# Fitting a nanobody to a bacterial pyrophosphokinase

The surface this nanobody covers is a patch of short helices and loops, where hydrophobic side chains lie among positive charges. It belongs to 2-amino-4-hydroxy-6-hydroxymethyldihydropteridine pyrophosphokinase, a folate-pathway enzyme from Pseudomonadota.

Target sequence: MPQILLSLGSNIEPERNLRLAVRALREQFGQLSLSPVYRTPAVGFDGPSFLNLVAACQSGQSAAAIGKRLKALEDELGRSRGGAKFSSRSIDIDLLTYGDLCAGQGGPNIPRDEILRYAFVLKPLADLVGGQRHPCLKKTYAELWQAFGVTQEPSPVSFDWTGL

Starting nanobody: QVQLQESGGGLVQPGGSLRLSCAASGDISSLRLMGWYRQSPGKQRELVATIFIRGGANHVYSVKGRFTISRENAKNAWYLQMNSLKPEDTGVYYCHAFTFSLTDSWGQGTQVTVSS

Co-folded model of the target and the binder:
């Protein structure tokens, strides 16, 4: 079964909403491996800081089916659909990768460009699965992080997963 | 705001070479990630190569060894050297920039046609 990598983010009650999201994801996908949680400031708008992490699990569902499930879960957990890009969100859950699929062959937009664009995606990804290779670039996520060239690294924060 | 201008596309025989250039103007101090994408007939736009302003170059596997992205920071330009071109490389090539302000800028596209 393909491994999938998920990005999770929230800046509205993020401790509560990330715990709810992880619980719901475990119910739908089984065991999850979780990265450290990172704090990032809101960029492109005024708003509270985000908490972000990456999760890994296995799934036999198609990338399209997983995408639909993730959108349904966001809606159930109260994501606003009317906000501007980079707006405040109760929860954002994105499919980053689907096994070795490289989307340049007419598939979904997988792997997500956000892996290369945002420190708040790439840093937790490199922490969780740093030895694994990006499906299109064939570099490890640790190598991509070294090449990323941030001026300031994201800050890990303590996060309470007890009771899950 | 960053404006991008491509040049260097054209018609070439299989096995030939082309060098694409992208020049950036405007708020160039904000550049963080630069790259090249392509759109082949009947397909979605796809990543070809990227280069971080403070880091290294990355290429998709299908072009590794044939294409090389490079940058010239003094000129606010980046390049795609394309060698050993194949008919499947035909498409519109777009230069791309992503900024520290989390905005994307795209060039207008330049046609690359590989045919005998």
């Amino acid at each position: 079964m393909p491994q999938i990598l998920l990005s999770l983010g929230s800046n509205i009650e993020p401790e509560r909403n990330l715990r709810l999201a992880v619980r719901a994801l475990r119910e739908q996908f089984g065991q999850l491996s979780l990265s450290p949680v990172y704090r990032t400031p809101a960029v492109g708008f005024d708003g509270p800081s985000f908490l972000n992490l990456v999760a890994a699990c296995q799934s036999g569902q198609s990338a399209a089916a997983i995408g639909k499930r993730l959108k349904a879960l966001e809606d159930e957990l109260g994501r606003s659909r009317g906000g501007a890009k980079f707006s405040s969100r109760s929860i954002d859950i994105d499919l980053l990768t689907y096994g070795d699929l490289c989307a340049g062959q007419g598939g979904p937009n997988i792997p997500r460009d956000e892996i290369l664009r945002y420190a708040f995606v790439l840093k937790p990804l490199a922490d969780l699965v740093g030895g694994q290779r990006h499906p299109c670039l064939k570099k490890t996520y640790a190598e991509l992080w070294q090449a990323f060239g941030v001026t300031q690294e994201p800050s890990p924060v303590s996060f309470d997963w007890t009771g899950l | 705001q960053v404006q991008l201008q491509e040049s260097g596309g054209g018609l070439v025989q299989p096995g030939g070479s082309l060098r694409l250039s992208c020049a950036a103007s405007g708020d160039i101090s904000s550049l963080r990630l630069m790259g090249w994408y392509r759109q082949s007939p009947g397909k979605q736009r796809e990543l070809v190569a990227t280069i971080f302003i403070r880091g290294g170059a990355n290429h998709v596997y299908s072009v590794k060894g044939r294409f090389t992205i490079s940058r010239e920071n003094a000129k606010n330009a980046w390049y795609l050297q394309m060698n050993s071109l194949k008919p499947e490389d035909t498409g519109v090539y777009y230069c791309h920039a992503f900024t520290f302000s989390l905005t994307d800028s795209w060039g207008q596209g330049t046609q690359v046609t590989v045919s005998s």

All structures and binding outcomes here come from computer models, not measurements. Each trial alters the baseline, meaning the best design so far. Substitutions are always in the binder, and numbering runs sequentially along each chain rather than following an antibody scheme.

## 1. R32I

R32, in CDR1, lies against target R117 and F148 and hydrogen-bonds to the R117 backbone. What does R32I do to affinity?

It lowers predicted affinity, and no reliable pose emerges. Isoleucine's side chain cannot make that hydrogen bond, which may contribute.

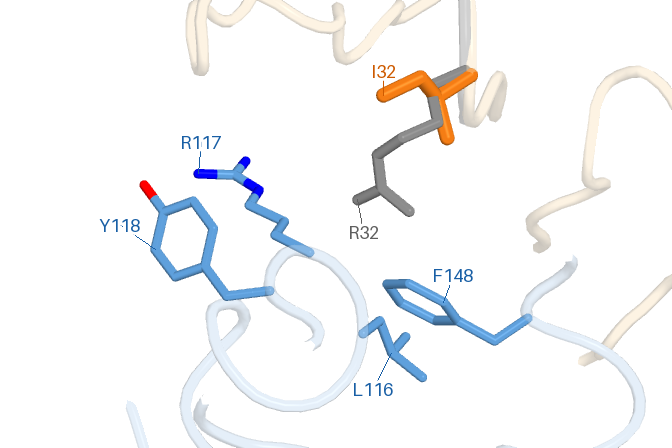
R32I on the baseline's pose near target R117 and F148, with the old side chain gray, the new orange and target residues blue. Dashes in these pictures mark polar contacts in a single prediction; the description keeps to bonds found in a majority of the models.

## 2. L33V/L102R

L33 in CDR1 touches target L116, while L102 in CDR3 touches target V43 and Y118. What happens if we go with L33V/L102R?

Predicted binding weakens, and the pose becomes uncertain. Shortening one leucine or charging the other could each spoil a hydrophobic contact.

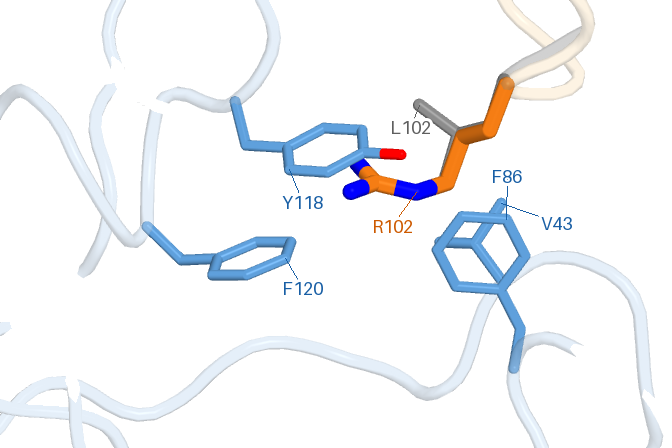
L102R on the baseline's pose near target V43 and Y118.

## 3. N58K/F98L

N58 in CDR2 meets target L137 and K139, hydrogen-bonding to the latter. F98 in CDR3 rests on target R117 and Y118. Would you expect N58K/F98L to loosen the hold?

Yes, the modelled hold loosens, with no dependable pose. Lysine near target K139 and the missing ring are both suspects.

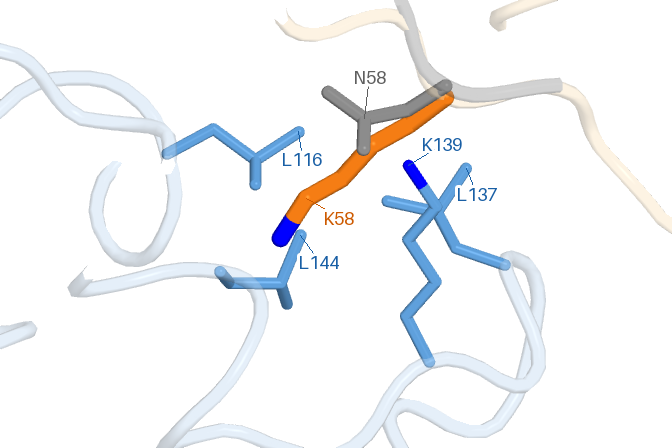
N58K on the baseline's pose near target L137 and K139.

## 4. R54S/F100H

R54 in CDR2 leans on target G149, while F100 in CDR3 has no lasting contact. What does R54S/F100H do to affinity?

It raises predicted affinity, and the pair enters the baseline. S54 hydrogen-bonds to the backbone of target A147, while H100 stays uninvolved. A small hydroxyl may suit this helix end, though neither substitution is tested alone.

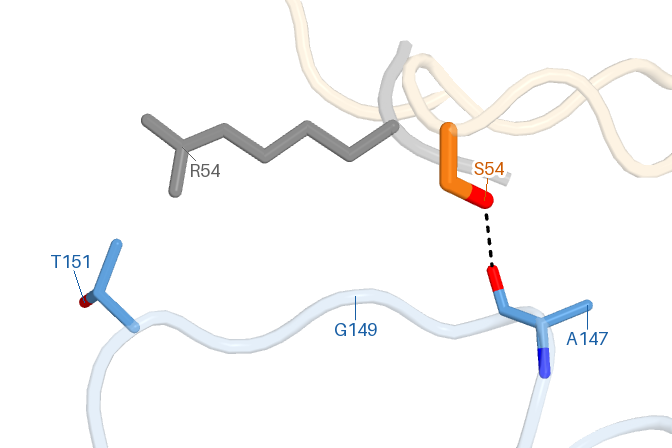
R54S near target A147 and G149.

## 5. F98L

F98 still covers target R117 and Y118. What happens with F98L alone?

Predicted binding gets much weaker, and the nanobody has no convincing placement. Leucine is hydrophobic too, so the flat aromatic face probably matters against arginine and tyrosine.

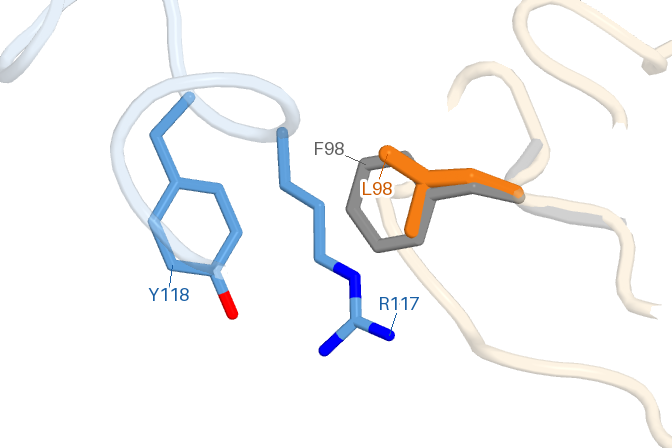
F98L on the baseline's pose near target R117 and Y118.

## 6. R32M/F98D

R32 touches target F148 and bonds to the R117 backbone, while F98 contacts target R117 and Y118. Would you expect R32M/F98D to loosen the hold?

Yes, the modelled hold loosens greatly, leaving no trustworthy pose. Aspartate could in principle pair with arginine, but that evidently fails to offset the combined changes.

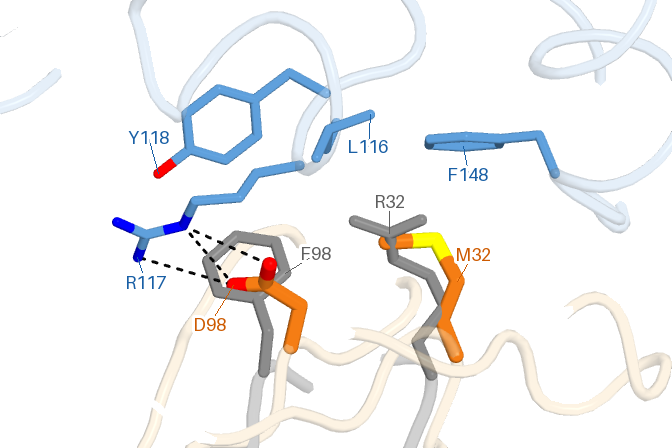
R32M/F98D near target L116, R117, Y118 and F148.

## 7. R32P/L102N

R32 has those same partners, and L102 touches target V43 and Y118. What does R32P/L102N do to affinity?

It lowers predicted affinity sharply, and the pose is unresolved. Proline may distort CDR1, and asparagine may suit a hydrophobic patch poorly.

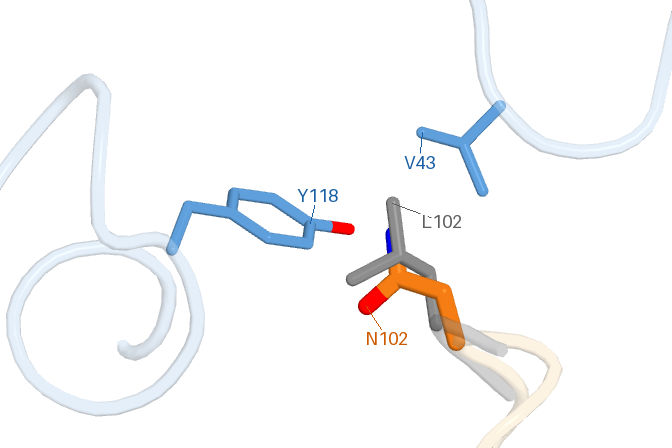
L102N on the baseline's pose near target V43 and Y118.

## 8. S30R/L31F

Neither S30 nor L31, both in CDR1, steadily touches the target. What happens if we go with S30R/L31F?

Predicted binding improves, and both are kept. The new residues make no steady contact either. Binder F52 gains target L144, while R32 loses its hydrogen bond and L102 loses target Y118. These contacts do not explain the gain.

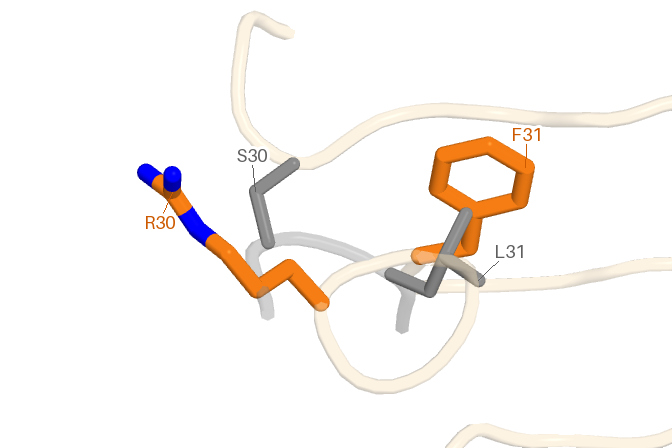
S30R/L31F, with no target residue near enough to draw.

## 9. T50Y

T50, in CDR2, only grazes target L116. Would you expect T50Y to loosen the hold?

Yes, the modelled hold is far looser, with no credible pose. There is probably too little room for so large a ring.

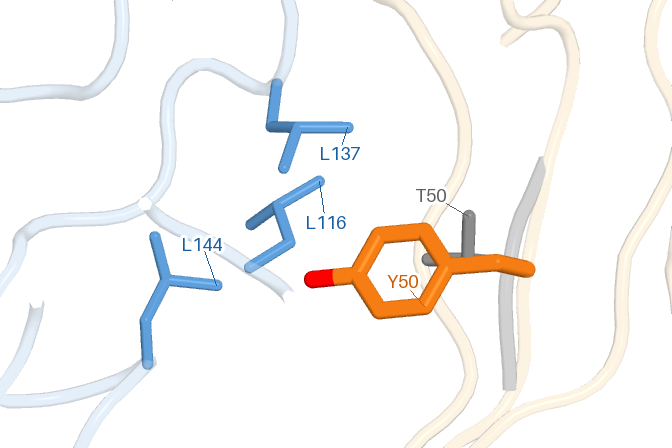
T50Y near target L116, L137 and L144.

## 10. N58Y

N58 touches target L137 and hydrogen-bonds to K139. What does N58Y do to affinity?

It lowers predicted affinity greatly, although tyrosine reaches target L137, K139, L144 and A147. Binder A57 loses its backbone hydrogen bond to target K139, binder K64 approaches that like charge, and F52 leaves target L144. Broader contact alone does not ensure a gain.

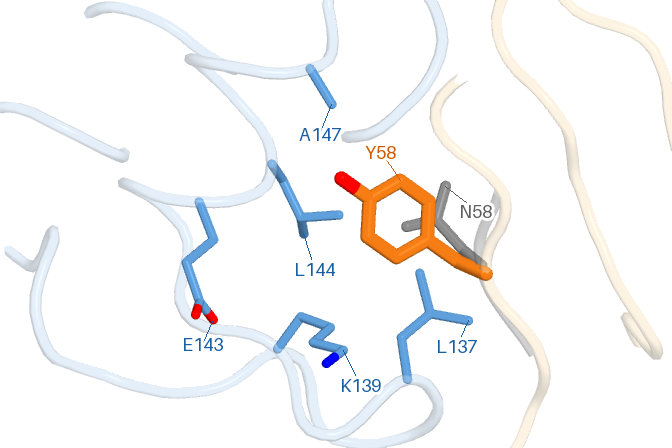
N58Y near target L137, K139, L144 and A147.

## 11. L102F

L102 now touches only target V43. What happens if we go with L102F?

Predicted binding improves, and F102 joins the baseline. The ring spans target V43 and Y118, plausibly filling this hydrophobic patch better. Framework Q44 also gains a hydrogen bond to the backbone of target G107.

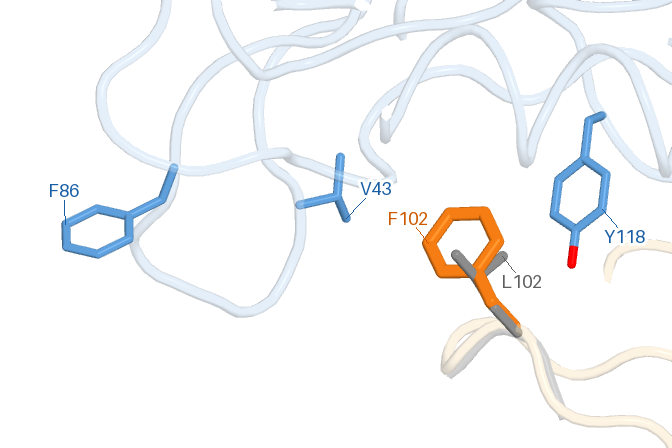
L102F near target V43, F86 and Y118.

## 12. R32I/N58I

R32 now lacks a steady partner, while N58 still meets target L137 and K139. Would you expect R32I/N58I to loosen the hold?

Yes, the modelled hold loosens considerably. I32 brushes target R117, and I58 contacts target L137, K139, L144 and A147. Among other shifts, binder A57 and Y61 lose backbone hydrogen bonds to target K139 and C136, which may contribute.

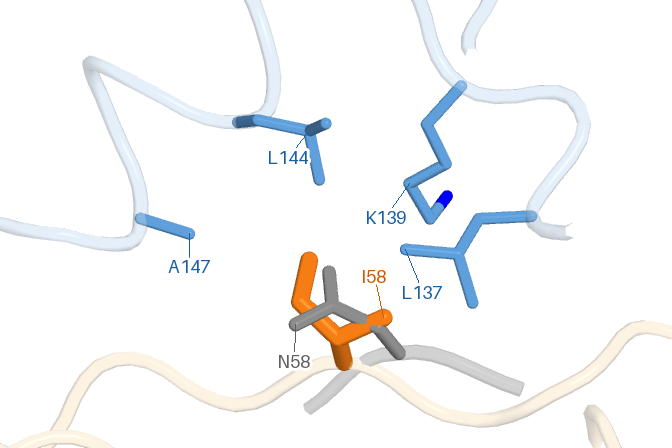
N58I near target L137, K139, L144 and A147.

## 13. F52L

F52, in CDR2, nestles among target L116, L144, A147 and F148. What does F52L do to affinity?

It lowers predicted affinity steeply, and no reliable pose remains. Leucine is probably too small to bridge this hydrophobic cluster.

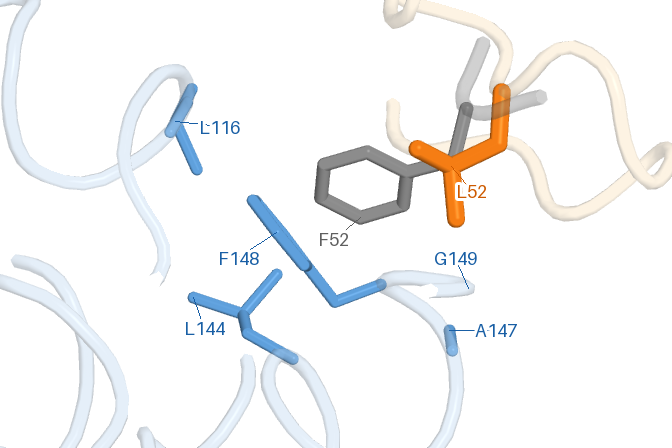
F52L on the baseline's pose near target L116, L144, A147 and F148.

## 14. N58I/T103R

N58 retains target L137 and K139, while T103 in CDR3 has no regular partner. What happens with N58I/T103R?

Predicted binding is roughly unchanged, so the baseline stays. I58 touches target L116, L137 and L144, and R103 makes no steady contact. The A57 and Y61 bonds disappear again, while S54 gains one to the backbone of target F148. Gains and losses may cancel, and those missing bonds alone cannot explain trial 12.

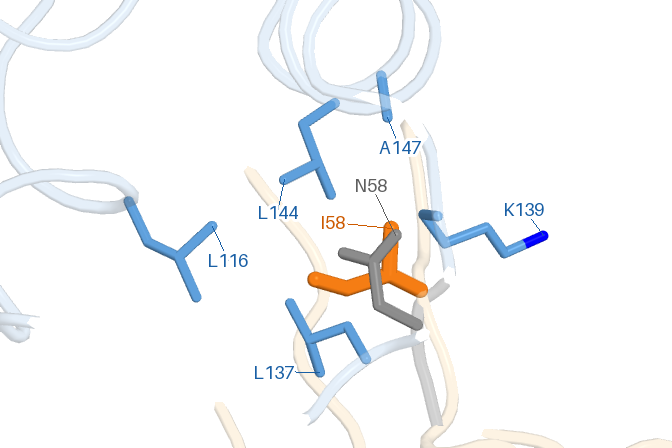
N58I near target L116, L137 and L144.

## 15. R32I

In this baseline, R32 has no persistent target contact. Would you expect R32I alone to loosen the hold here?

Yes, the modelled hold loosens. I32 just skims target R117, and binder Q44 loses its bond to target G107. Arginine's original hydrogen bond cannot be the whole story, so perhaps it also supports the loop's shape.

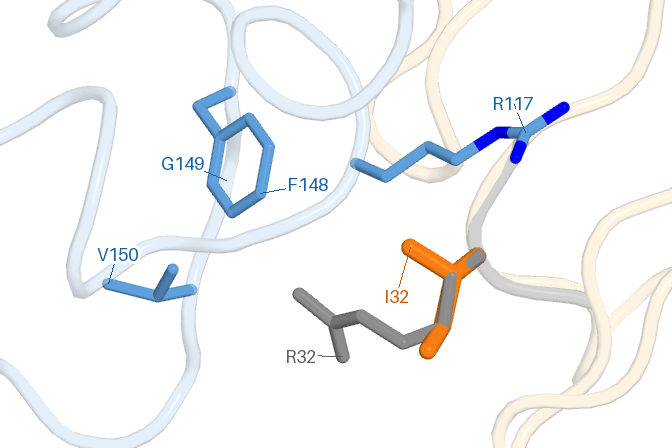
R32I near target R117 and F148.

## 16. I53S/T99S

I53 in CDR2 rests on target G149, while T99 in CDR3 has no steady contact. What does I53S/T99S do to affinity?

It lowers predicted affinity. Neither serine engages the target, and F52 loses target L144. Uncovering the glycine may be costly, though T99S could share responsibility.

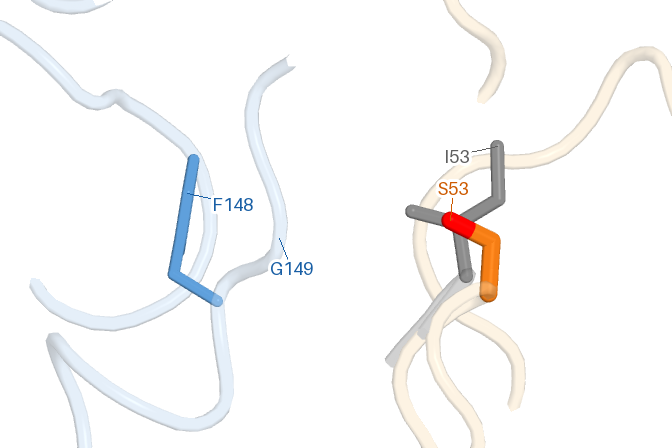
I53S near target F148 and G149.

## 17. N58F

N58 still touches target L137 and hydrogen-bonds to K139. What happens if we go with N58F?

Predicted binding improves, and F58 is adopted. It covers target L137, K139, L144 and A147, while binder L33 leaves target L116. As with tyrosine, A57 loses its bond, F52 loses target L144, and K64 nears target K139. Contacts therefore hardly distinguish the two rings. Tyrosine's hydroxyl may fit poorly, but that trial also used an earlier baseline.

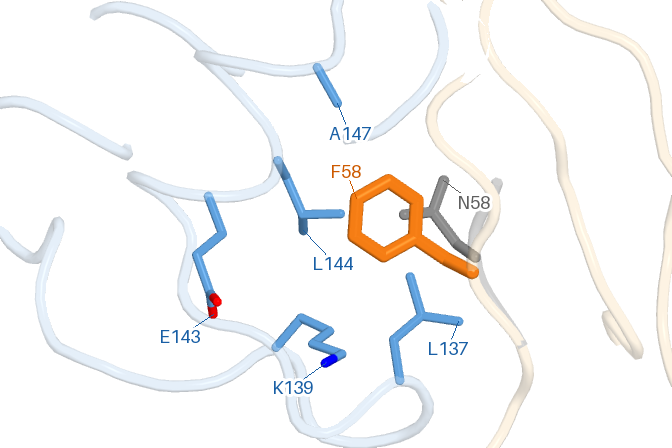
N58F near target L137, K139, L144 and A147.

## 18. L33I/I53Q

L33 now touches target R117, and I53 covers target G149. Would you expect L33I/I53Q to loosen the hold?

Yes, the modelled hold loosens. I33 reaches both target L116 and R117, but Q53 has no stable contact. Losing the glycine contact may again matter, though the pair leaves this unproven.

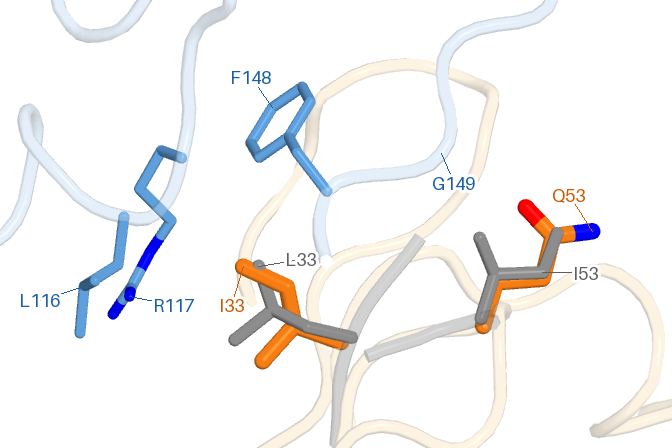
L33I/I53Q near target L116, R117, F148 and G149.

## What this target wants

The best design comes from trial 17 and carries S30R/L31F/R54S/N58F/F100H/L102F. It has a confidently modelled interface and is predicted to bind far better than the start.

Final nanobody: QVQLQESGGGLVQPGGSLRLSCAASGDISRFRLMGWYRQSPGKQRELVATIFISGGAFHVYSVKGRFTISRENAKNAWYLQMNSLKPEDTGVYYCHAFTHSFTDSWGQGTQVTVSS

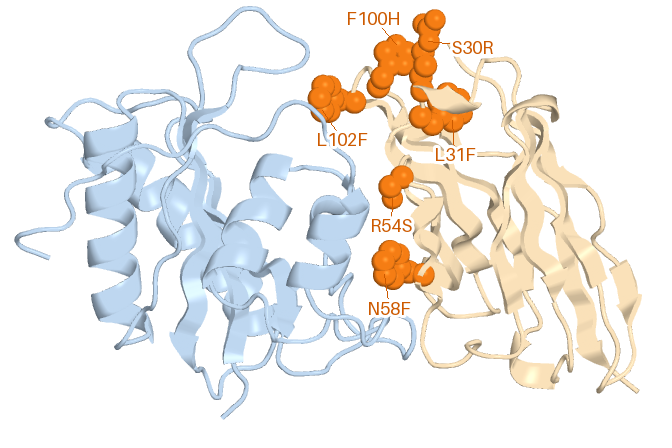
The final complex, with the target pale blue, the binder pale orange and substituted side chains as orange spheres.

The predictions favor phenylalanine at four binder positions. F52 covers target L116, A147 and F148, and F58 covers the neighboring L137, K139, L144 and A147. F98 lies against target R117 and Y118, and F102 spans target V43 and Y118.

Polar contacts surround these rings in the model. Binder D104 forms a salt bridge with target R117, H96 hydrogen-bonds to the same arginine, and Y37 bonds to target D113. Binder Q44, S54 and Y61 bond to the target backbone at G107, A147 and C136. Of these binder positions, only 54 is varied.

The predictions also favor keeping arginine at 32, a small residue at 50 and, less certainly, leucine at 33 and isoleucine at 53. They argue against leucine at 52 or 98 and tyrosine at 50 or 58. Polar or charged residues at 53, 98 and 102 also look unfavorable, though that evidence comes only from paired substitutions.